# Side-chain swaps in a minibinder against a bacterial RNA-binding protein

The target is an RNA-binding protein from Ignavibacteria, or possibly one domain of it: MHNKFVSIKEALNTNPELSNIRNIVKQSEVVEKFFSVFPEMEKVVTPVRVNKKVLMLKVESSVLRSELKFNESLMVETINKFFNEERVRSVRFAS

We start from this 94-residue minibinder: MTPLERRRAELERLAALLLIVAAWKRRDRAQVLADIAHDKHDFEHHPHHGSEHDYRRKLRHSKRSLRLQRISYERAARLLAQVRAQIAEVDRLA

Structure prediction before any mutation:
Amino acid sequence: MHNKFVSIKEALNTNPELSNIRNIVKQSEVVEKFFSVFPEMEKVVTPVRVNKKVLMLKVESSVLRSELKFNESLMVETINKFFNEERVRSVRFAS
Amino acid sequence: MTPLERRRAELERLAALLLIVAAWKRRDRAQVLADIAHDKHDFEHHPHHGSEHDYRRKLRHSKRSLRLQRISYERAARLLAQVRAQIAEVDRLA
């Protein structure tokens, strides 16, 4: 046996392939829990994905899209507080 | 649908969306106020090295959030009042 056993946490943190999987899971959690963070938006916003800390939302109403864009920093703050970690840096809108 | 009916329906959808934003801002404000109370209680009952600096940072962040939330809420309220005035005008023309 060439290696000592490492903790699961150390293995996840030091293995690039496991780090990528961990990031994918974190990104999907933002989408999965979006309506736990913003229950008011369930019928009017569709969270699409997170890539590189950019959350993509689909919002059919141009007025709601403008209001959410005006509130981008508050949305980001609310999301990151929910996860107690910087998961999102900005929000963008899909057509 | 007549042009006036289409305009009225668009205005009602806009009002409903502005009410959603206002509801979010009201709930978000309530949460920030609760966080302030919790952070104050925690600072007063669990002091440690650096805890005053941590508390002041959290409080400064919460106060900024409250200011931004007030601006956002007041904007939504003004837009909603304008939309309701336009609905009333459409109803006068119908």
């Amino acid at each position: 046996m060439h290696n000592k056993f490492v903790s699961i946490k150390e293995a996840l943190n030091t293995n690039p392939e496991l780090s990528n999987i961990r990031n994918i899971v974190k990104q999907s959690e933002v989408v999965e829990k979006f309506f736990s963070v913003f229950p008011e938006m369930e019928k009017v916003v569709t969270p699409v994905r997170v890539n590189k800390k950019v959350l993509m939302l689909k919002v059919e109403s141009s007025v709601l899209r403008s209001e959410l864009k005006f509130n981008e920093s508050l949305m980001v703050e609310t999301i990151n507080k929910f996860f107690n970690e910087e998961r999102v840096r900005s929000v963008r809108f899909a057509s | 649908m007549t042009p006036l009916e289409r305009r009225r329906a668009e205005l009602e959808r806009l009002a409903a969306l502005l009410l959603i934003v206002a509801a979010w801002k009201r709930r978000d404000r309530a949460q920030v106020l609760a966080d302030i109370a919790h952070d104050k209680h925690d600072f007063e009952h669990h002091p440690h090295h650096g805890s005053e600096h941590d508390y002041r940072r959290k409080l400064r962040h919460s106060k900024r959030s409250l200011r931004l939330q007030r601006i956002s809420y007041e904007r939504a309220a003004r837009l909603l009042a304008q939309v309701r005035a336009q609905i009333a005008e459409v109803d006068r023309l119908a």

The site is mostly helical. One stretch of the target, from Val37 to Val44, offers hydrophobic side chains around the acidic Glu40. Another, from Ser61 to Lys81, mixes nonpolar Phe70 and Leu74 with charged Glu67, Glu77 and Lys81. The binder lays two helices across this surface.

Every structure and binding outcome here is predicted, and none is measured. We compare each variant with the baseline, meaning the best design so far, and a swap carries forward only if it improves on that design.

## Arginine 75 to tyrosine

Arg75, on the binder's second helix, forms a salt bridge with the target's Glu67 and lies against its Phe70. With tyrosine here, the modelled interface deteriorates. The variant cannot be placed reliably on the target, so we have no new contacts to read, but losing the charge pair is a plausible cause.

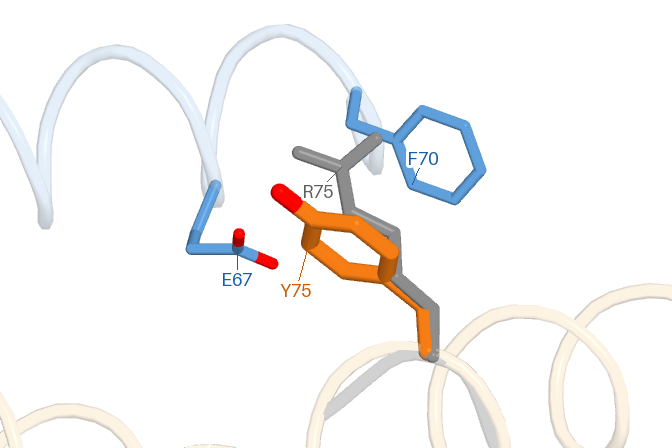
Arginine 75 (gray) to tyrosine (orange), overlaid on the baseline's pose, with target Glu67 and Phe70 in blue. Each close-up shows one of several predicted models, with close polar atoms joined by dashes; only those that persist from model to model count as bonds in the text.

## Aspartate 35 to phenylalanine

On the binder's first helix, Asp35 pairs with target Lys81. Phenylalanine is computed to be unfavorable. No trustworthy binding geometry emerges, though we know that a neutral ring cannot replace a salt bridge.

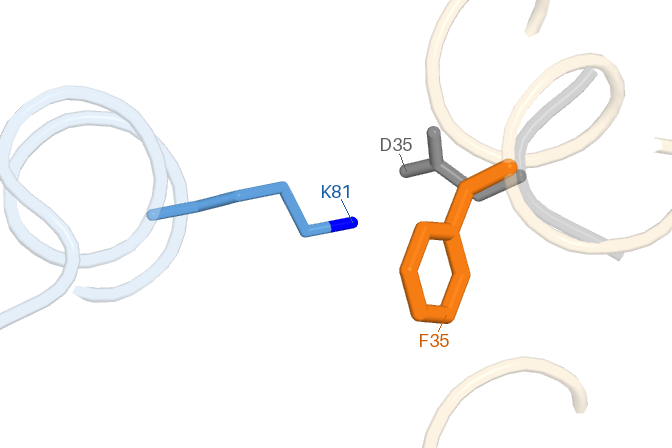
Aspartate 35 to phenylalanine, overlaid on the baseline's pose, with target Lys81.

## Aspartate 28 to phenylalanine

Asp28, also on the first helix, only grazes target Thr78. Phenylalanine here is predicted to stabilize the complex. The ring rests against the target's Leu74, Glu77 and Thr78, probably covering nonpolar surface that suits a carboxylate poorly. Nearby, binder Trp24 gains contact with Leu74 and a hydrogen bond to Thr78, while binder Lys25 gains a hydrogen bond to target Asn71. Phe28 joins the baseline.

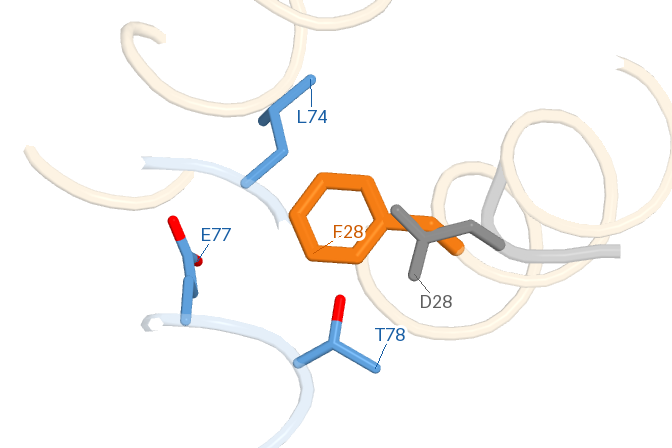
Aspartate 28 to phenylalanine, with target Leu74, Glu77 and Thr78.

## Aspartate 35 to glutamine

We return to Asp35, the partner of target Lys81, and put in glutamine. This variant is expected to be a weaker binder. The neutral amide hardly reaches the lysine, and the hydrogen bonds from binder Trp24 and Lys25 disappear. Both swaps at this position suggest that the negative charge matters.

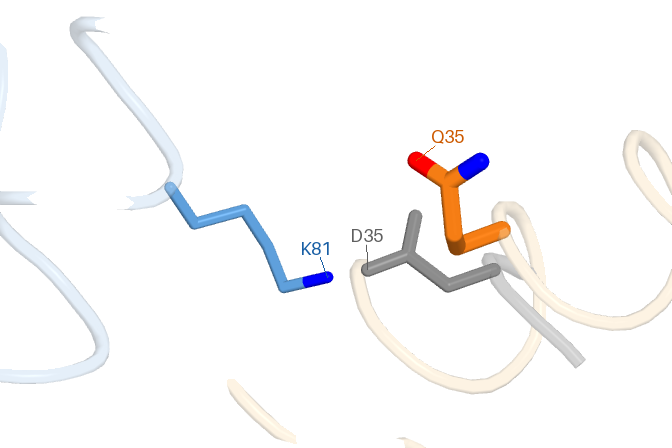
Aspartate 35 to glutamine, beside target Lys81.

## Phenylalanine 28 to methionine

Methionine now replaces the ring that covers target Leu74, Glu77 and Thr78. The swap is predicted to be harmful. Of those contacts only Thr78 remains, and binder Trp24 loses its hydrogen bond. A flexible chain apparently covers this patch less well than a flat ring.

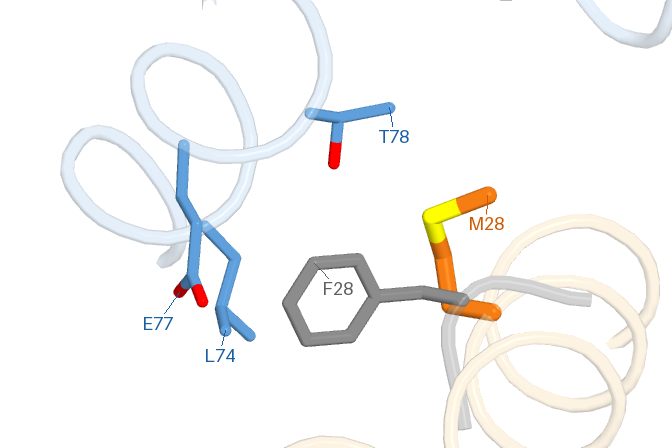
Phenylalanine 28 to methionine, with target Leu74, Glu77 and Thr78.

## Serine 72 to glycine

Ser72, on the second helix, hydrogen-bonds to target Asn71, and glycine removes its side chain altogether. The modelled interface improves, so we keep Gly72. It makes only glancing contact with target Phe70 and Asn71, which does not explain the gain. Glycine usually costs helix stability, but perhaps the extra room lets neighboring residues settle.

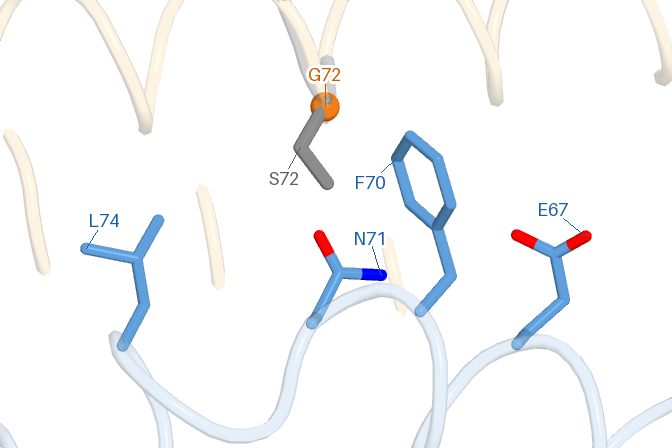
Serine 72 to glycine, with target Glu67, Phe70, Asn71 and Leu74.

## Arginine 75 to lysine

Here lysine takes over from the arginine that meets target Glu67 and Phe70. The swap is computed to be strongly unfavorable, and it yields no dependable model of the complex. Positive charge alone seems insufficient: arginine's reach and its broad, hydrogen-bonding guanidinium group may both count.

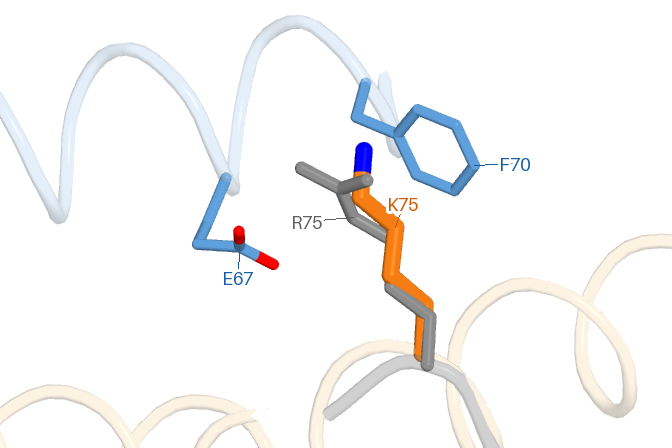
Arginine 75 to lysine, overlaid on the baseline's pose, with target Glu67 and Phe70.

## Isoleucine 20 to glutamate

Ile20, on the first helix, nestles against target Glu40, Met41 and Val44. Glutamate is predicted to destabilize the complex greatly. It touches only Glu40, and the hydrogen bond from binder Trp24 is lost. We are probably paying twice, giving up hydrophobic contact and putting two negative charges together.

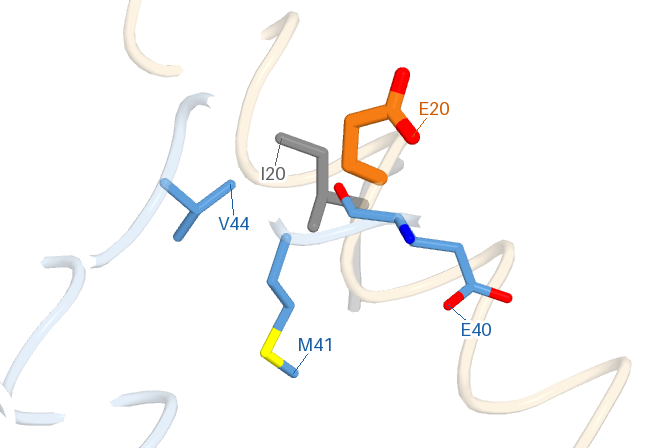
Isoleucine 20 to glutamate, with target Glu40, Met41 and Val44.

## Valine 21 to isoleucine

In the baseline, the binder's Val21 lightly brushes target Leu64, Glu67 and Asn71. Isoleucine adds one carbon, and the modelled interface deteriorates sharply. Contact with Leu64 and Glu67 actually becomes closer, so the contacts offer no clear explanation. Crowding is one possibility.

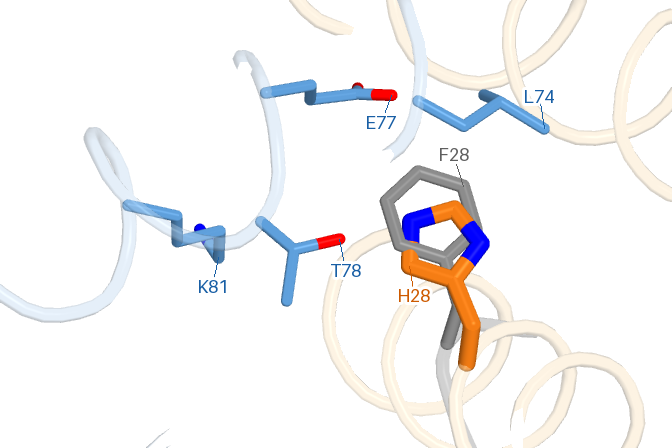
Valine 21 to isoleucine, with target Leu64, Glu67 and Asn71.

## Leucine 18 to methionine

Leu18, a turn earlier on that helix, leans on target Glu67. With methionine, we expect a weaker binder. The Glu67 contact persists, and binder Lys25 now reaches target Leu74. Neither accounts for the result, although ordering a more flexible side chain may carry a cost.

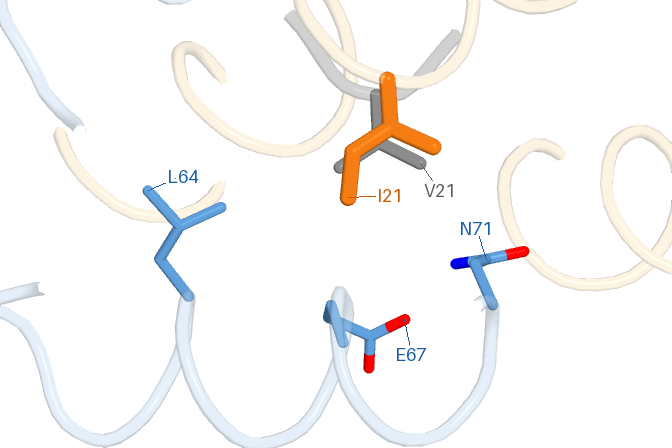
Leucine 18 to methionine, with target Val63 and Glu67.

## Phenylalanine 28 to tyrosine

Tyrosine adds a hydroxyl to the ring lying over target Leu74, Glu77 and Thr78. This is computed to be unfavorable. The ring still meets Leu74 and Thr78, but trades its packing against Glu77 for a hydrogen bond. That bond may not repay the cost of stripping water from both polar groups.

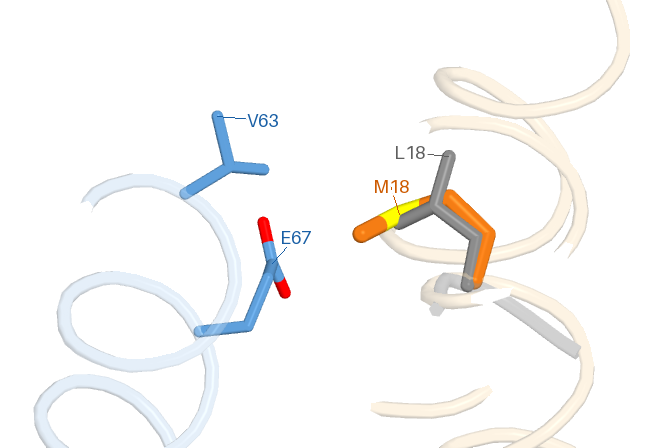
Phenylalanine 28 to tyrosine, with target Leu74, Glu77, Thr78 and Lys81.

## Tryptophan 24 to phenylalanine

The binder's Trp24 spans both stretches of the site, touching target Phe38, Glu40, Met41, Asn71, Leu74 and Met75 and hydrogen-bonding to Thr78. Phenylalanine is predicted to be very harmful, and the binder's placement becomes uncertain. The smaller ring has no hydrogen-bond donor and presumably cannot fill the same space.

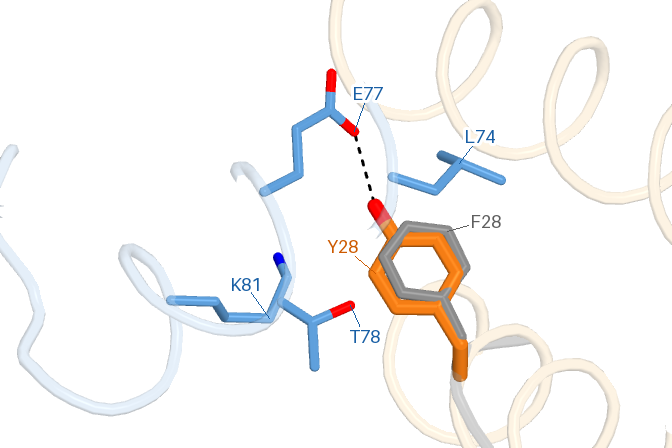
Tryptophan 24 to phenylalanine, with target Phe38, Glu40, Met41, Leu68, Asn71, Leu74 and Met75.

## Histidine 61 to tyrosine

His61, on the second helix, both touches and hydrogen-bonds to target Glu77. Tyrosine is predicted to be harmless but brings no gain, so histidine stays. The new ring keeps the contact without the hydrogen bond, which suggests that this bond contributes little.

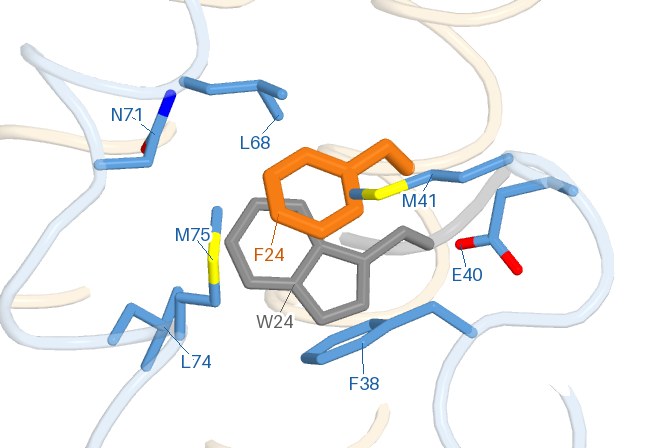
Histidine 61 to tyrosine, beside target Glu77.

## Leucine 68 to isoleucine

The binder's own Leu68 sits against target Leu74. Its isomer, isoleucine, is expected to give a much weaker binder. The Leu74 contact survives, but binder Trp24 loses its bond to target Thr78, and binder Lys25 loses its packing against target Asn71. Branching closer to the backbone may shift how both helices sit.

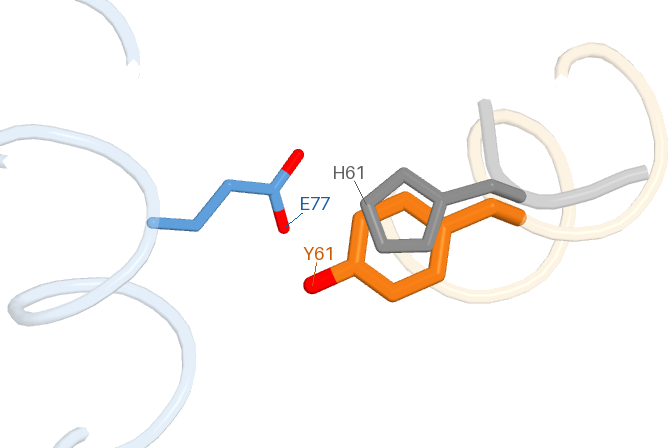
Leucine 68 to isoleucine, with target Ser73 and Leu74.

## Phenylalanine 28 to serine

Next we exchange the ring over target Leu74, Glu77 and Thr78 for serine. The modelled interface deteriorates severely. Serine scarcely reaches Leu74 and Thr78, binder Trp24 and His61 lose their hydrogen bonds, and the contacts around Leu74 rearrange. A small polar residue likely leaves this patch uncovered.

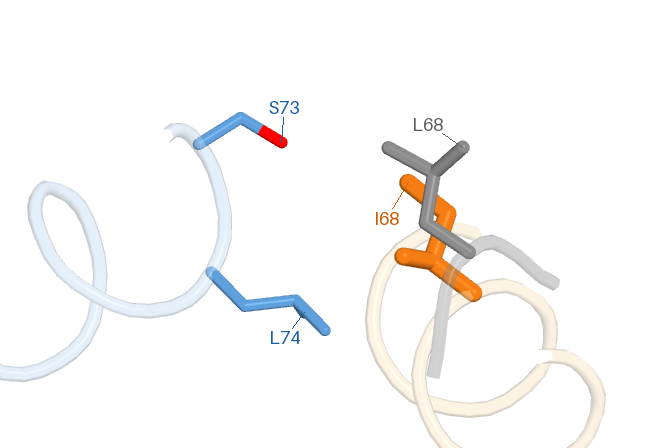
Phenylalanine 28 to serine, with target Leu74, Glu77, Thr78 and Lys81.

## Leucine 79 to proline

Leu79, on the second helix, contacts target Glu67. With proline, predicted binding is essentially unchanged, and we retain leucine. Proline only skims Glu67, and binder Leu17 loses target Leu64. Meanwhile binder Leu18 gains target Val63, and binder Lys25 and Gln69 gain target Leu74. These shifts may cancel out, despite proline's tendency to disrupt helices.

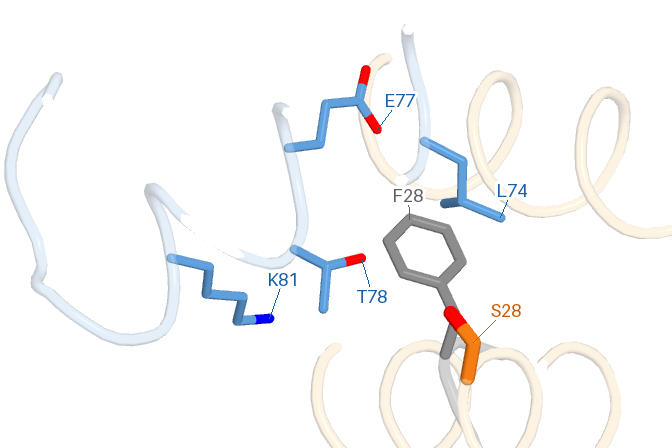
Leucine 79 to proline, beside target Glu67.

## Arginine 27 to tyrosine

From the first helix, Arg27 hydrogen-bonds to the backbone of target Val37, lies along Pro39 and forms a salt bridge with Glu40. Tyrosine is computed to be highly unfavorable. We get no reliable arrangement to inspect, but a neutral ring is unlikely to do all those jobs at once.

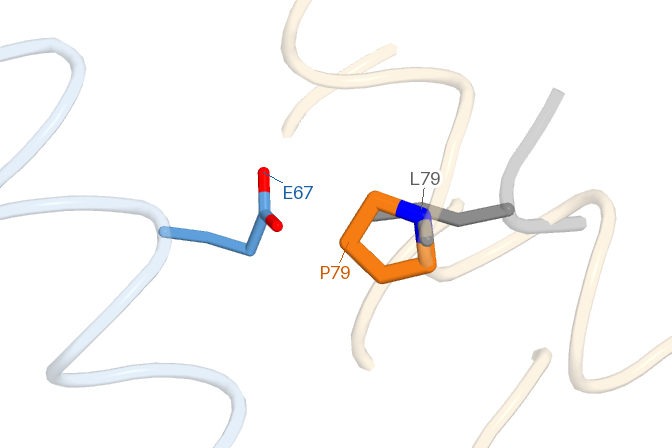
Arginine 27 to tyrosine, overlaid on the baseline's pose, with target residues including Val37, Pro39 and Glu40.

## Lysine 25 to leucine

The binder's Lys25 lies against target Asn71 and hydrogen-bonds to it. Leucine is predicted to stabilize the complex greatly, and it enters the baseline. It keeps the Asn71 contact without the bond. Elsewhere, binder Val21 closes on target Glu67, binder Trp24 reaches target Leu68, and binder Arg75 gains a hydrogen bond to target Ser66. A compact, uncharged side chain may be easier to bury here, letting the helices seat more snugly.

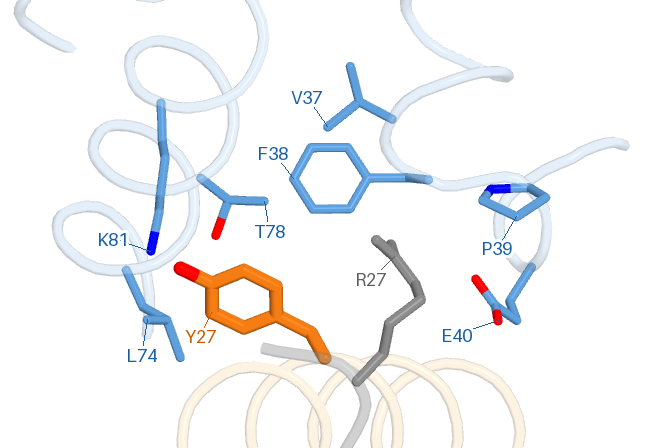
Lysine 25 to leucine, with target Asn71 and Leu74.



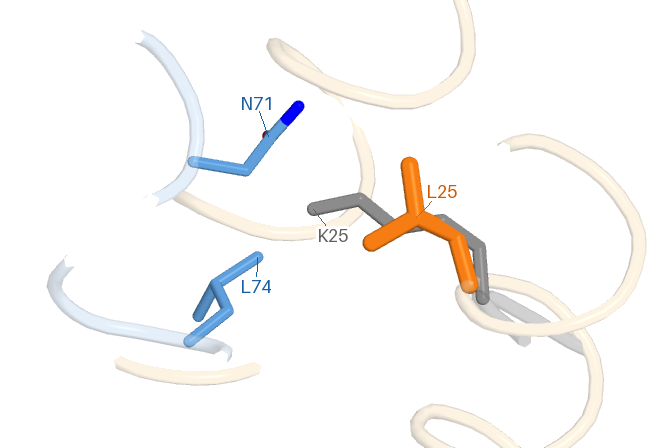
A close-up of lysine 25 to leucine, beside target Asn71 and Leu74.

## The swaps together

The best design overall carries Leu25, Phe28 and Gly72. Its interface is modelled with confidence, and it is expected to be a far stronger binder than the starting design.

Here is its sequence: MTPLERRRAELERLAALLLIVAAWLRRFRAQVLADIAHDKHDFEHHPHHGSEHDYRRKLRHSKRSLRLQRIGYERAARLLAQVRAQIAEVDRLA

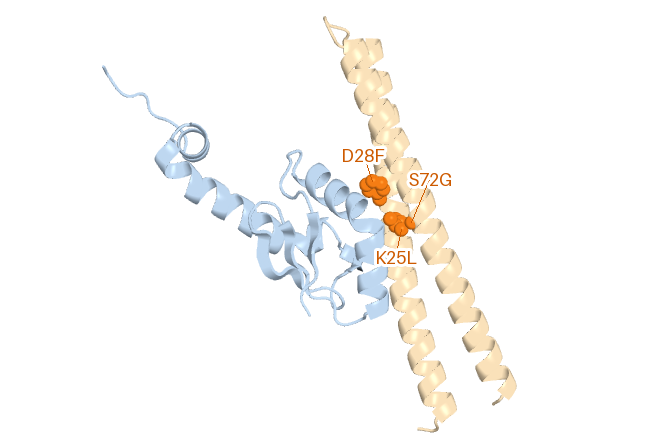
The whole final complex, with the target in pale blue, the binder in pale orange and the side chains that differ from the start as orange spheres.

## What this target wants from a binder

The predictions favor a hydrophobic face on the binder's first helix. Trp24 bridges the two stretches of the site, Ile20 covers target Met41 and Val44, Leu25 meets target Asn71, and Phe28 lies over target Leu74 and Glu77. At position 28, a plain aromatic ring does better than every flexible, small or polar alternative tried.

Around that core, the models prefer specific charged partners: binder Arg27 for target Glu40, binder Asp35 for target Lys81, and binder Arg75 for target Glu67, where even lysine falls far short. On the second helix they favor glycine over serine at 72, and they tolerate tyrosine at 61 and proline at 79.

They argue against shrinking Trp24, placing an acid at 20 or neutralizing the salt bridges. They also caution us about conservative swaps, since the binder's Leu18, Val21 and Leu68 each outperform a close relative. On this surface, predicted binding seems to depend more on how a side chain fits than on whether it adds a hydrogen bond.